# Designing a minibinder against an IstB-like ATP-binding domain

The target is a bacterial IstB-like ATP-binding domain-containing protein.

Target sequence: MNMSLAEMEKHLKTLRLHGMIATLETRIVQANQGASFTEVFACLIQDELDYRKSRLTQTRLKASGLTEQPTLTEFDWGFNPKLPKMDIYELVSGKFIREGHDALLIGSPGTGKSMIAKTVANAAILAGYKVVYREAHTFFEDLFEATQLKRRKKISKLFSETDLLIIQQFPVAVERPNISVT

Starting binder sequence: MFKNLKAFIYDDDDDDGGGVKFSLSSIESVEDAATFLQLLNAIKKENPDMSMKDVVKKAEEELKELKQ

Computed backbone of the complex, before any changes:
């Protein structure tokens, strides 16, 4: 049976194999240049798996509130050489999440804590965890809305279903609003 | 099945070289996390010369008392 490229793409769409659609033409070229069937088919399978992982990651990223996606490779260890590198690697590994531990980072402004927090959040998202990242004032505003005004079903559900909640305190404001929590 | 896990990042004006602390046993909910952050702020404001280590310790003790 000779199926056209357009027919193959139509059927892959029906089967919801969008990752294969994205790379199909490239993989056909590889086969025509002498790649074995086994090699090309394995690549197509991996293309679909990578696509599905990417979609889940994008969903988790959107829900998290994270606006930057740094990695440890972007981190300048020379800027603050006293940072406890092994503890930071443990945070990025997600070990504390699996063990049910909390983490608290304390130090001077400009020591890279915001970058570390975002790196940990991004790594947890890539590992498939549900993450919520908030600056402290936004976190308190969300809780105030949920407890003092009309209940926001989406906000309460988001916090209750989270595997990892990251709250970043910044010494930017001179005053902070008081928030009553019952 | 899932535990709500909390990680708190707190920038302090005092320079003690940074640190990571694990296991805040009193924090079991989002509400506990909010109360803990409020306690940190209140204790530091009331005691501006207190080290963040001592502020955290006091905040943990006060959170435990509130949850009794």
């Amino acid at each position: 049976m000779n199926m056209s490229l357009a027919e193959m793409e139509k059927h892959l769409k029906t089967l919801r194999l969008h990752g294969m659609i994205a790379t199909l033409e490239t993989r056909i070229v590889q086969a025509n240049q002498g790649a074995s069937f086994t090699e090309v088919f394995a690549c197509l399978i991996q293309d679909e798996l990578d696509y599905r992982k990417s979609r889940l990651t994008q969903t988790r990223l959107k829900a998290s509130g994270l606006t930057e996606q740094p990695t440890l490779t972007e981190f300048d260890w020379g800027f603050n050489p006293k940072l406890p590198k092994m503890d930071i690697y443990e945070l990025v590994s997600g070990k504390f999440i699996r063990e049910g531990h909390d983490a608290l980072l304390i130090g001077s402004p400009g020591t890279g804590k915001s970058m570390i927090a975002k790196t940990v959040a991004n790594a947890a998202i890539l590992a498939g965890y549900k993450v919520v990242y908030r600056e402290a004032h936004t976190f308190f505003e969300d809780l105030f809305e949920a407890t003092q005004l009309k209940r926001r079903k989406k906000i309460s559900k988001l916090f209750s279903e989270t595997d990892l909640l990251i709250i970043q305190q910044f010494p930017v404001a001179v005053e902070r609003p008081n928030i009553s929590v019952t | 099945m899932f535990k709500n896990l909390k990680a708190f990042i707190y920038d302090d004006d005092d320079d003690d070289g940074g640190g990571v602390k694990f296991s805040l046993s009193s924090i079991e909910s989002v509400e506990d996390a909010a109360t803990f952050l409020q306690l940190l702020n209140a204790i530091k404001k009331e005691n501006p010369d207190m080290s963040m280590k001592d502020v955290v310790k006091k905040a943990e003790e006060e959170l435990k008392e509130l949850k009794q």

All structures and binding effects here are predictions, and experiments might show otherwise.

## Round 1: K6I/L37Q

The binder's loop residue Lys6 hydrogen-bonds through its backbone to target Asp102 and Ala103, while Leu37, in the first helix, rests against target Phe139 and Ile167. K6I/L37Q is predicted to have no real effect on binding, so the starting design remains the current lead.

Ile6 now meets target Phe96 and Ile166 and pairs with Leu165 and Ile167. Gln37 touches target Phe140 and hydrogen-bonds to Gln169. Lost packing along both binder helices may offset these gains.

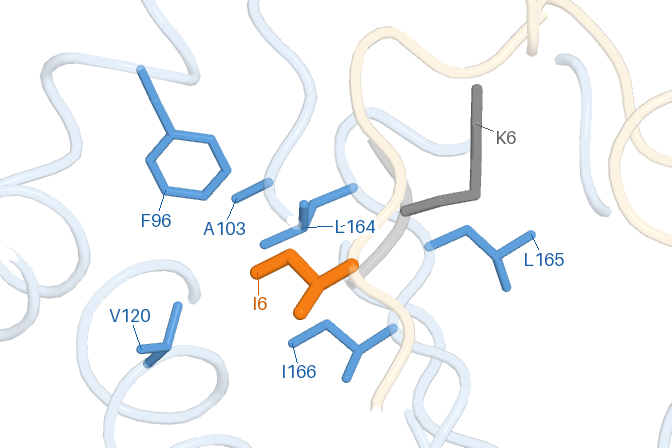
K6I near target Phe96 and Ile166, with the old binder overlaid on the new pose, the old side chain gray, the new one orange and target residues blue. Each close-up shows one of several predicted models, with close polar atoms joined by dashes; a bond that most other predictions lack is treated as absent in the text.

## Round 2: K21L/V30I

Lys21, in the binder's second strand, pairs with the backbone of target Leu104. Val30, in the first helix, contacts target Phe139, Leu143 and Phe159. With K21L/V30I, affinity will probably stay put, and the lead is unchanged.

The pose shifts: Leu21 loses the pairing, and Ile30 keeps only the phenylalanines. These losses do not explain the tie.

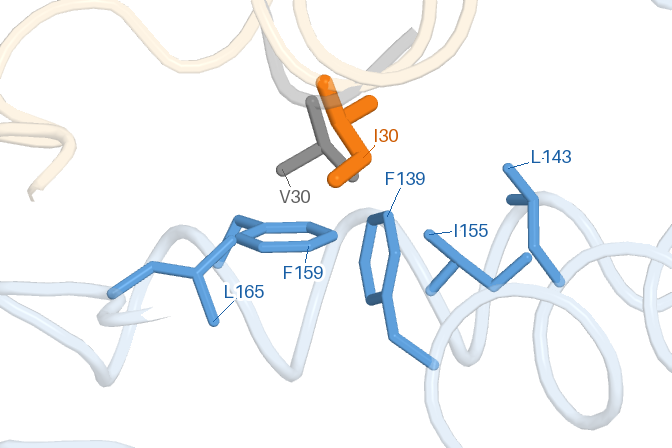
V30I among target Phe139, Leu143 and Phe159.

## Round 3: N41H

Asn41, in the binder's first helix, hydrogen-bonds to target Gln169. Modelling N41H gives essentially unaltered binding, and the swap is set aside.

His41 bonds instead to the backbone of target Val172 and lies along Val172 to Val174, apparently an even trade.

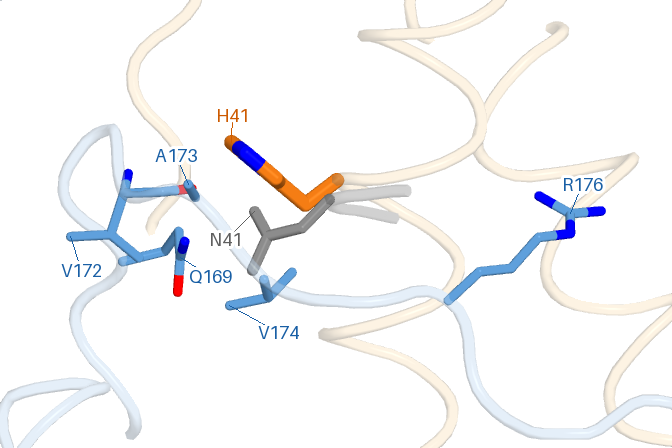
N41H beside target Gln169, Val172 and Val174.

## Round 4: L24P

Leu24 ends the binder's second strand, touching target Asp102 and bonding to it through the backbone. L24P is predicted to make the binder more potent, and this variant becomes the current lead.

Pro24 only grazes the target, but neighboring Ser25 gains hydrogen bonds to target Gly100 and Asp102. Proline restricts the backbone and may hold the following loop in position to bind.

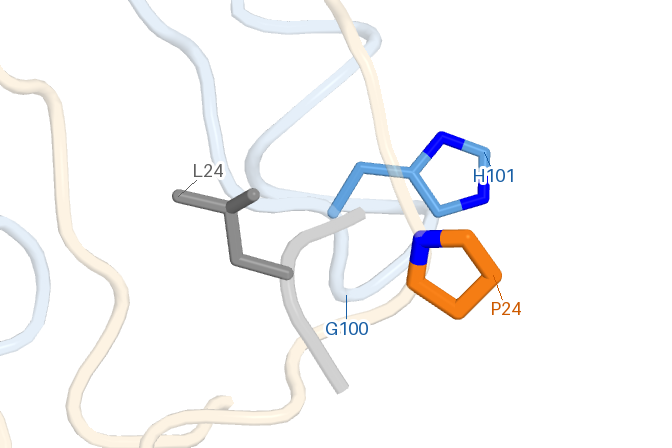
L24P near target Gly100 and His101, with the old binder overlaid on the new pose.

## Round 5: G18V

Gly18, in the loop between the binder's strands, brushes target Ile106 and Gly107. G18V is computed to be neutral and is not kept.

Val18 reaches target Leu83, Thr111 and Lys113. The added packing may only repay the cost of fitting a branched residue into the loop.

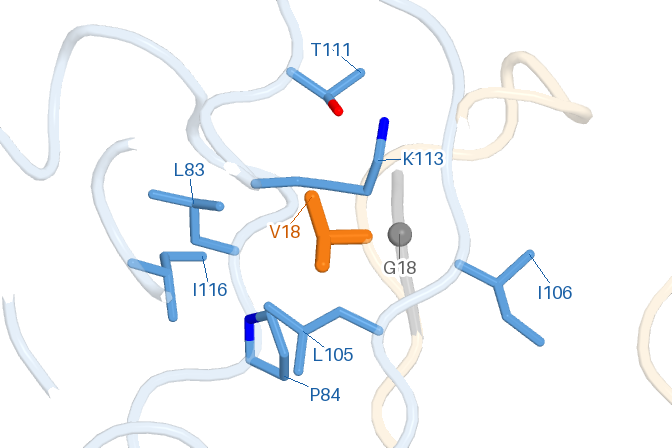
G18V near target Leu83, Thr111 and Lys113.

## Round 6: D14N

Asp14, in the same binder loop, has only glancing contact with target Ser108. After D14N, affinity is expected to hold steady, and the lead stands.

Asn14 finds no lasting partner, suggesting that the charge here contributes little.

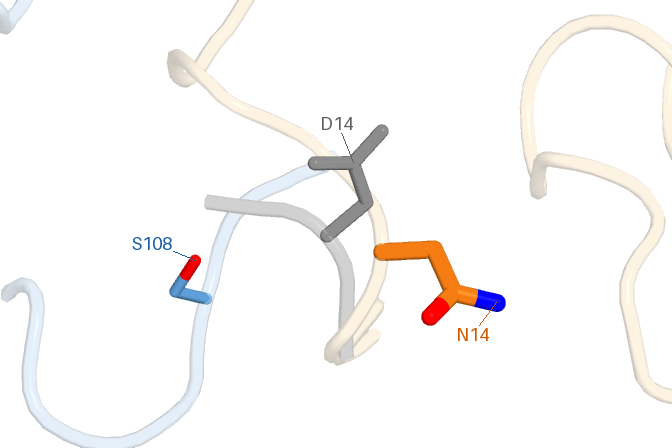
D14N near target Ser108.

## Round 7: F8K

Phe8, in the binder's first strand, pairs with target Ala103 and Leu105 and sets its ring against Leu104 and Ile167. The model reports impaired binding for F8K, so Phe8 stays.

Lys8 preserves the backbone bonds and forms a salt bridge with target Asp102, which probably cannot replace the ring's hydrophobic packing.

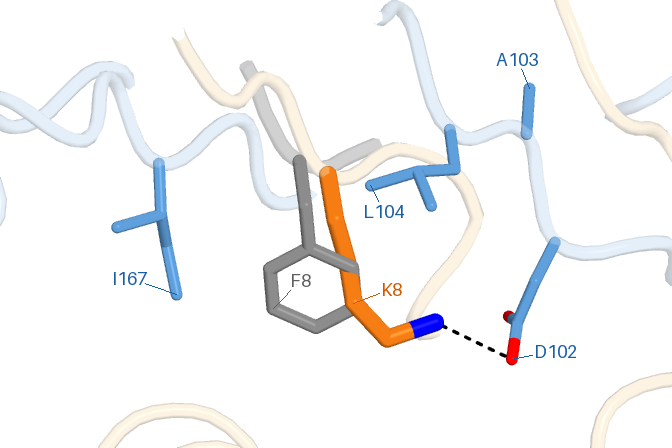
F8K among target Asp102, Leu104 and Ile167.

## Round 8: D14S

The binder's Asp14, at the fringe of target Ser108, now becomes serine. D14S is predicted to leave the binder about as potent as the current lead and is not adopted.

Ser14 makes the same faint contact. As with asparagine, little seems to depend on this side chain.

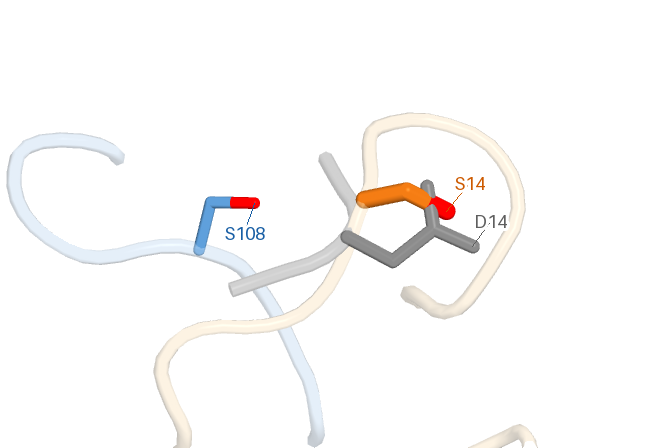
D14S near target Ser108.

## Round 9: F22L

Phe22, in the binder's second strand, lies against target Asp87, Glu90, Leu91, Phe96 and Ala103. F22L has no appreciable computed effect, and the lead keeps Phe22.

Leu22 retains only target Glu90 and Ala103, while binder Val20 picks up target Pro84. A smaller hydrophobic side chain appears sufficient.

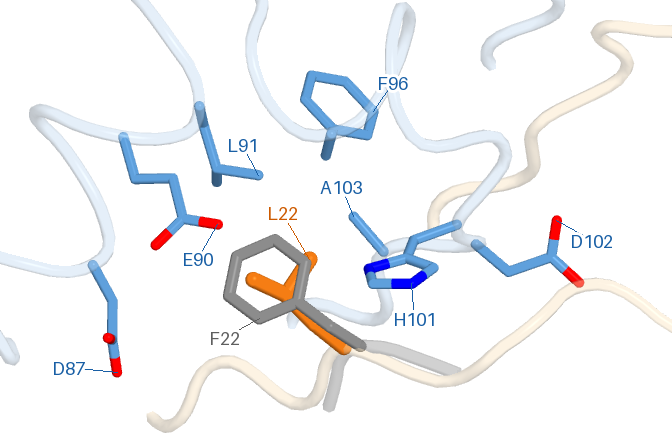
F22L among target Glu90, Leu91, Phe96 and Ala103.

## Round 10: K45W

Lys45, in the binder's first helix, has no persistent target contact. With K45W, modelled affinity stays level, so the swap is dropped.

Trp45 merely skims target Arg176, probably burying too little surface to matter.

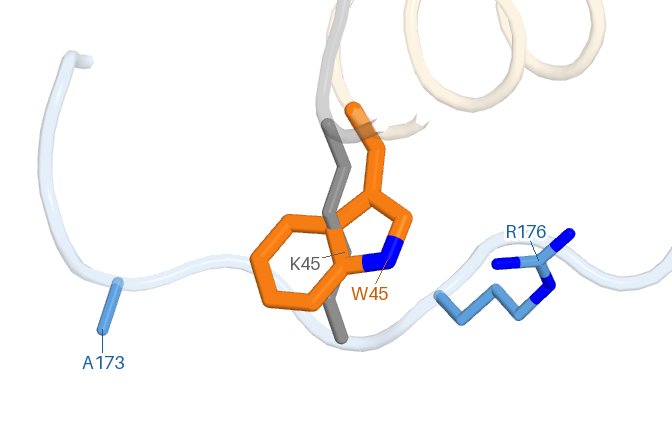
K45W near target Ala173 and Arg176.

## Round 11: V20H

Val20, in the binder's second strand, nestles against target Asp87 and Leu91. The prediction for V20H is weaker binding, and valine is retained.

His20 has no stable contact, and binder Gly19 and Lys21 lose their backbone bonds to target Ile106 and Leu104. The larger, more polar ring seems to unseat the strand, despite a new salt bridge from Lys21 to target Glu90.

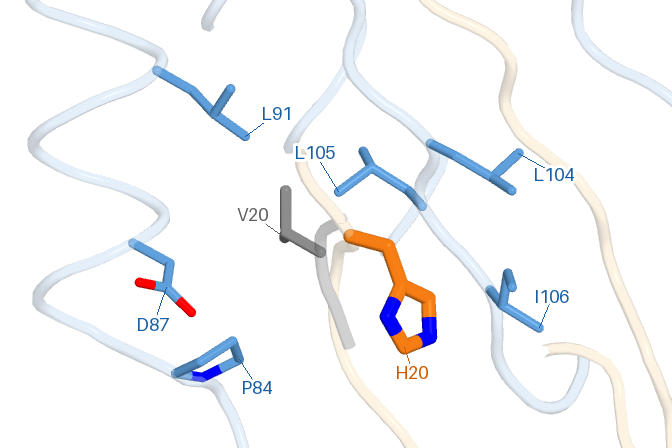
V20H near target Asp87, Leu91 and Ile106.

## Round 12: D11G

Asp11, in the binder's first strand, touches target Pro109 and forms a salt bridge with Lys113. D11G is expected to render the binder more potent, and it joins L24P in the current lead.

Gly11 makes backbone bonds to target Leu105 and Gly107, and binder Phe8 gains target Phe96 and Val120. Removing the carboxylate may let the strand settle into an alignment worth more than the salt bridge.

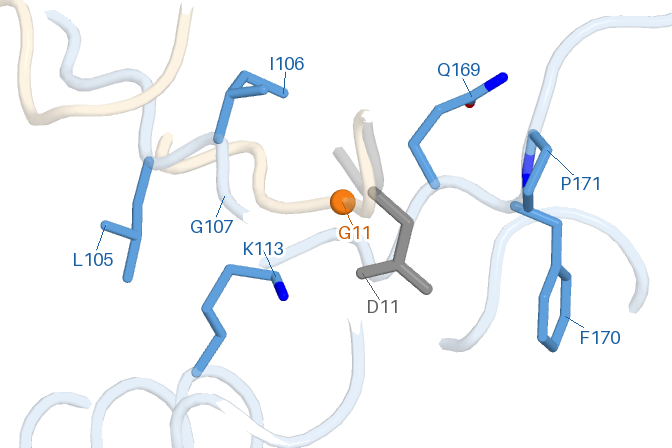
D11G beside target Leu105, Gly107 and Lys113.

## Round 13: S25Y

The binder's loop residue Ser25 hydrogen-bonds to target Gly100 and Asp102. S25Y is predicted to be strongly unfavorable and is discarded.

Tyr25 loses both bonds, and the pairing around the first strand changes. The bulky ring probably cannot fit where serine's short side chain reaches target Asp102.

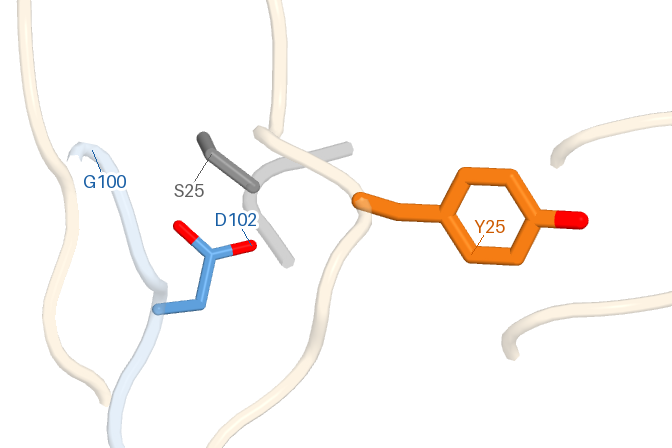
S25Y near target Gly100 and Asp102.

## Round 14: K44R

Lys44, in the binder's first helix, makes no lasting contact with the target. With K44R, affinity is expected to decrease, so lysine stays.

Arg44 gains contact with target Val172, which does not account for the decline.

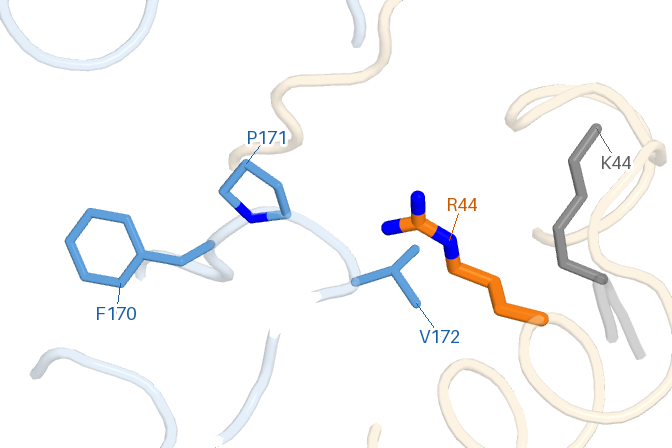
K44R near target Phe170, Pro171 and Val172.

## Round 15: S26F/A34M

The binder's loop residue Ser26 bonds through its backbone to target Asp102, and Ala34, in the first helix, sits against target Phe139 and Phe140. Modelling S26F/A34M gives severely impaired binding, and neither swap is kept.

No reliable bound arrangement emerges, so the new contacts are unknown. Crowding by the larger side chains is plausible, but neither swap can be singled out.

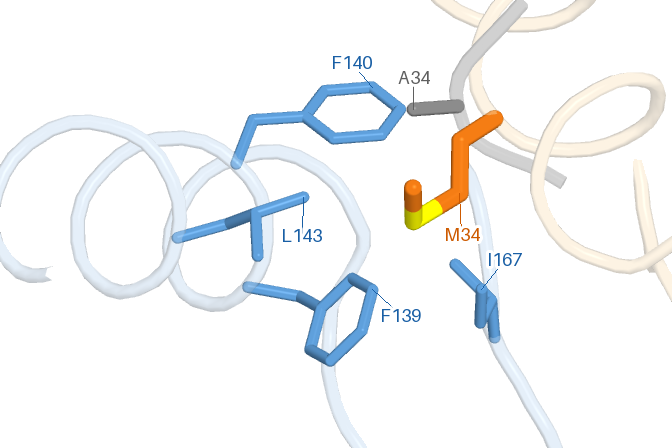
A34M near target Phe139 and Phe140.

## Round 16: I9W

In the current lead, first-strand Ile9 pairs with target Ala103 and Leu105 and touches Leu104. I9W is predicted to make the binder less potent, so Ile9 remains.

Trp9 reaches target Ile106 but loses the backbone bonds. Its indole may be too large for the strand to stay aligned.

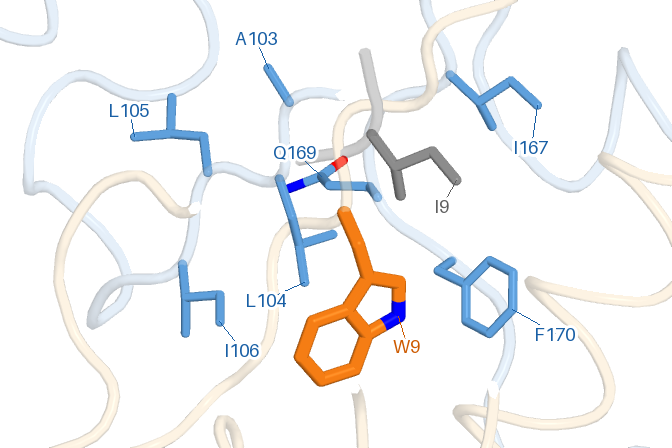
I9W among target Ala103, Leu104, Leu105 and Ile106.

## Round 17: G11I/N41S

The binder's first-strand Gly11 pairs with target Leu105 and Gly107, while helical Asn41 bonds to target Gln169 and touches Val172. G11I/N41S is computed to be strongly favorable, and both swaps enter the current lead.

Ile11 fits against target Leu105, Lys113, Ala117 and Gln168 and pairs with Ile167 and Gln169. Binder Ile9 holds exactly this site in the starting design, implying a two-residue slide of the strand. The binder's Phe2 and Asn4 also gain target Ser160, whereas Ser41 has no steady partner.

Position 11 may thus benefit first from losing its charge and then from gaining hydrophobic packing, although neither of this round's swaps is tested alone.

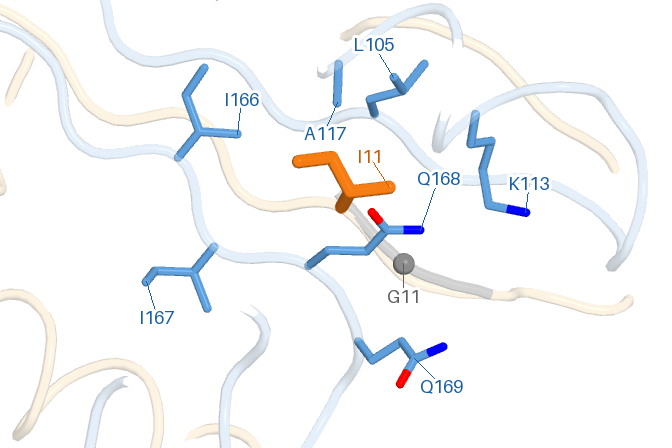
G11I among target Leu105, Lys113, Ala117 and Gln168.

## Round 18: F2L/A7Y

Phe2, in the binder's N-terminal loop, touches target Ser160. First-strand Ala7 faces target Phe96 and Ile97 and pairs with Asp163 and Leu165. With F2L/A7Y, predicted affinity falls sharply, and the lead stands.

Leu2 loses its hold. Tyr7 keeps the pairing, bonds to the backbone of target Ile97 and contacts Leu164, but gives up Phe96. Lost packing at position 2, crowding at position 7, or both could be responsible.

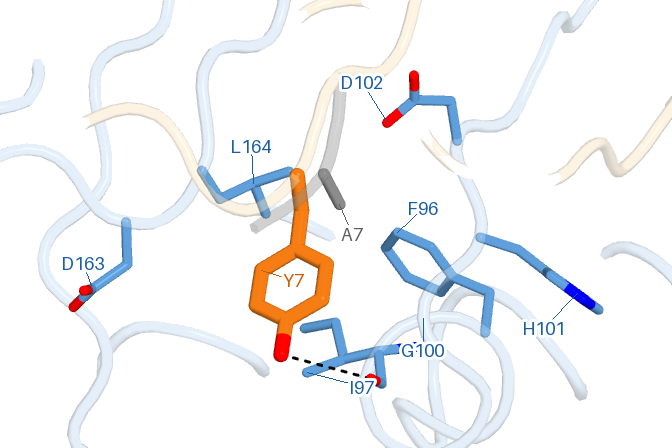
A7Y near target Phe96, Ile97 and Leu164.

## The best design

The round 17 variant ranks highest. It carries D11I/L24P/N41S relative to the start and is predicted to bind far better, with a confidently modelled interface.

Final sequence: MFKNLKAFIYIDDDDDGGGVKFSPSSIESVEDAATFLQLLSAIKKENPDMSMKDVVKKAEEELKELKQ

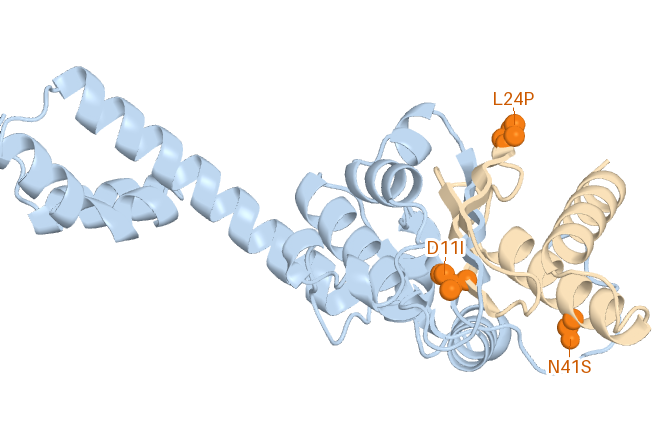
The final complex, with the target pale blue, the binder pale orange and side chains that differ from the start as orange spheres.

## What this target wants

The predictions favor backbone pairing with the target strands at Asp102 to Gly107 and Leu164 to Gln168, supported by hydrophobic side chains. In the best binder, these include Phe8, Ile9, Ile11 and Val20, with Phe22 at a position that also tolerates leucine. The binder's Val30 and Leu37 cover the patch around target Phe139.

They also favor proline at binder position 24, followed by a small hydrogen-bonding serine facing target Gly100 and Asp102. Positions 14, 18 and 45 seem indifferent to the swaps tried.

The changes to avoid are lysine at 8, aspartate at 11, arginine at 44, bulky rings at 9, 20 or 25, and the pairs S26F/A34M and F2L/A7Y. In these models, a salt bridge is a poor exchange for strand pairing or hydrophobic packing.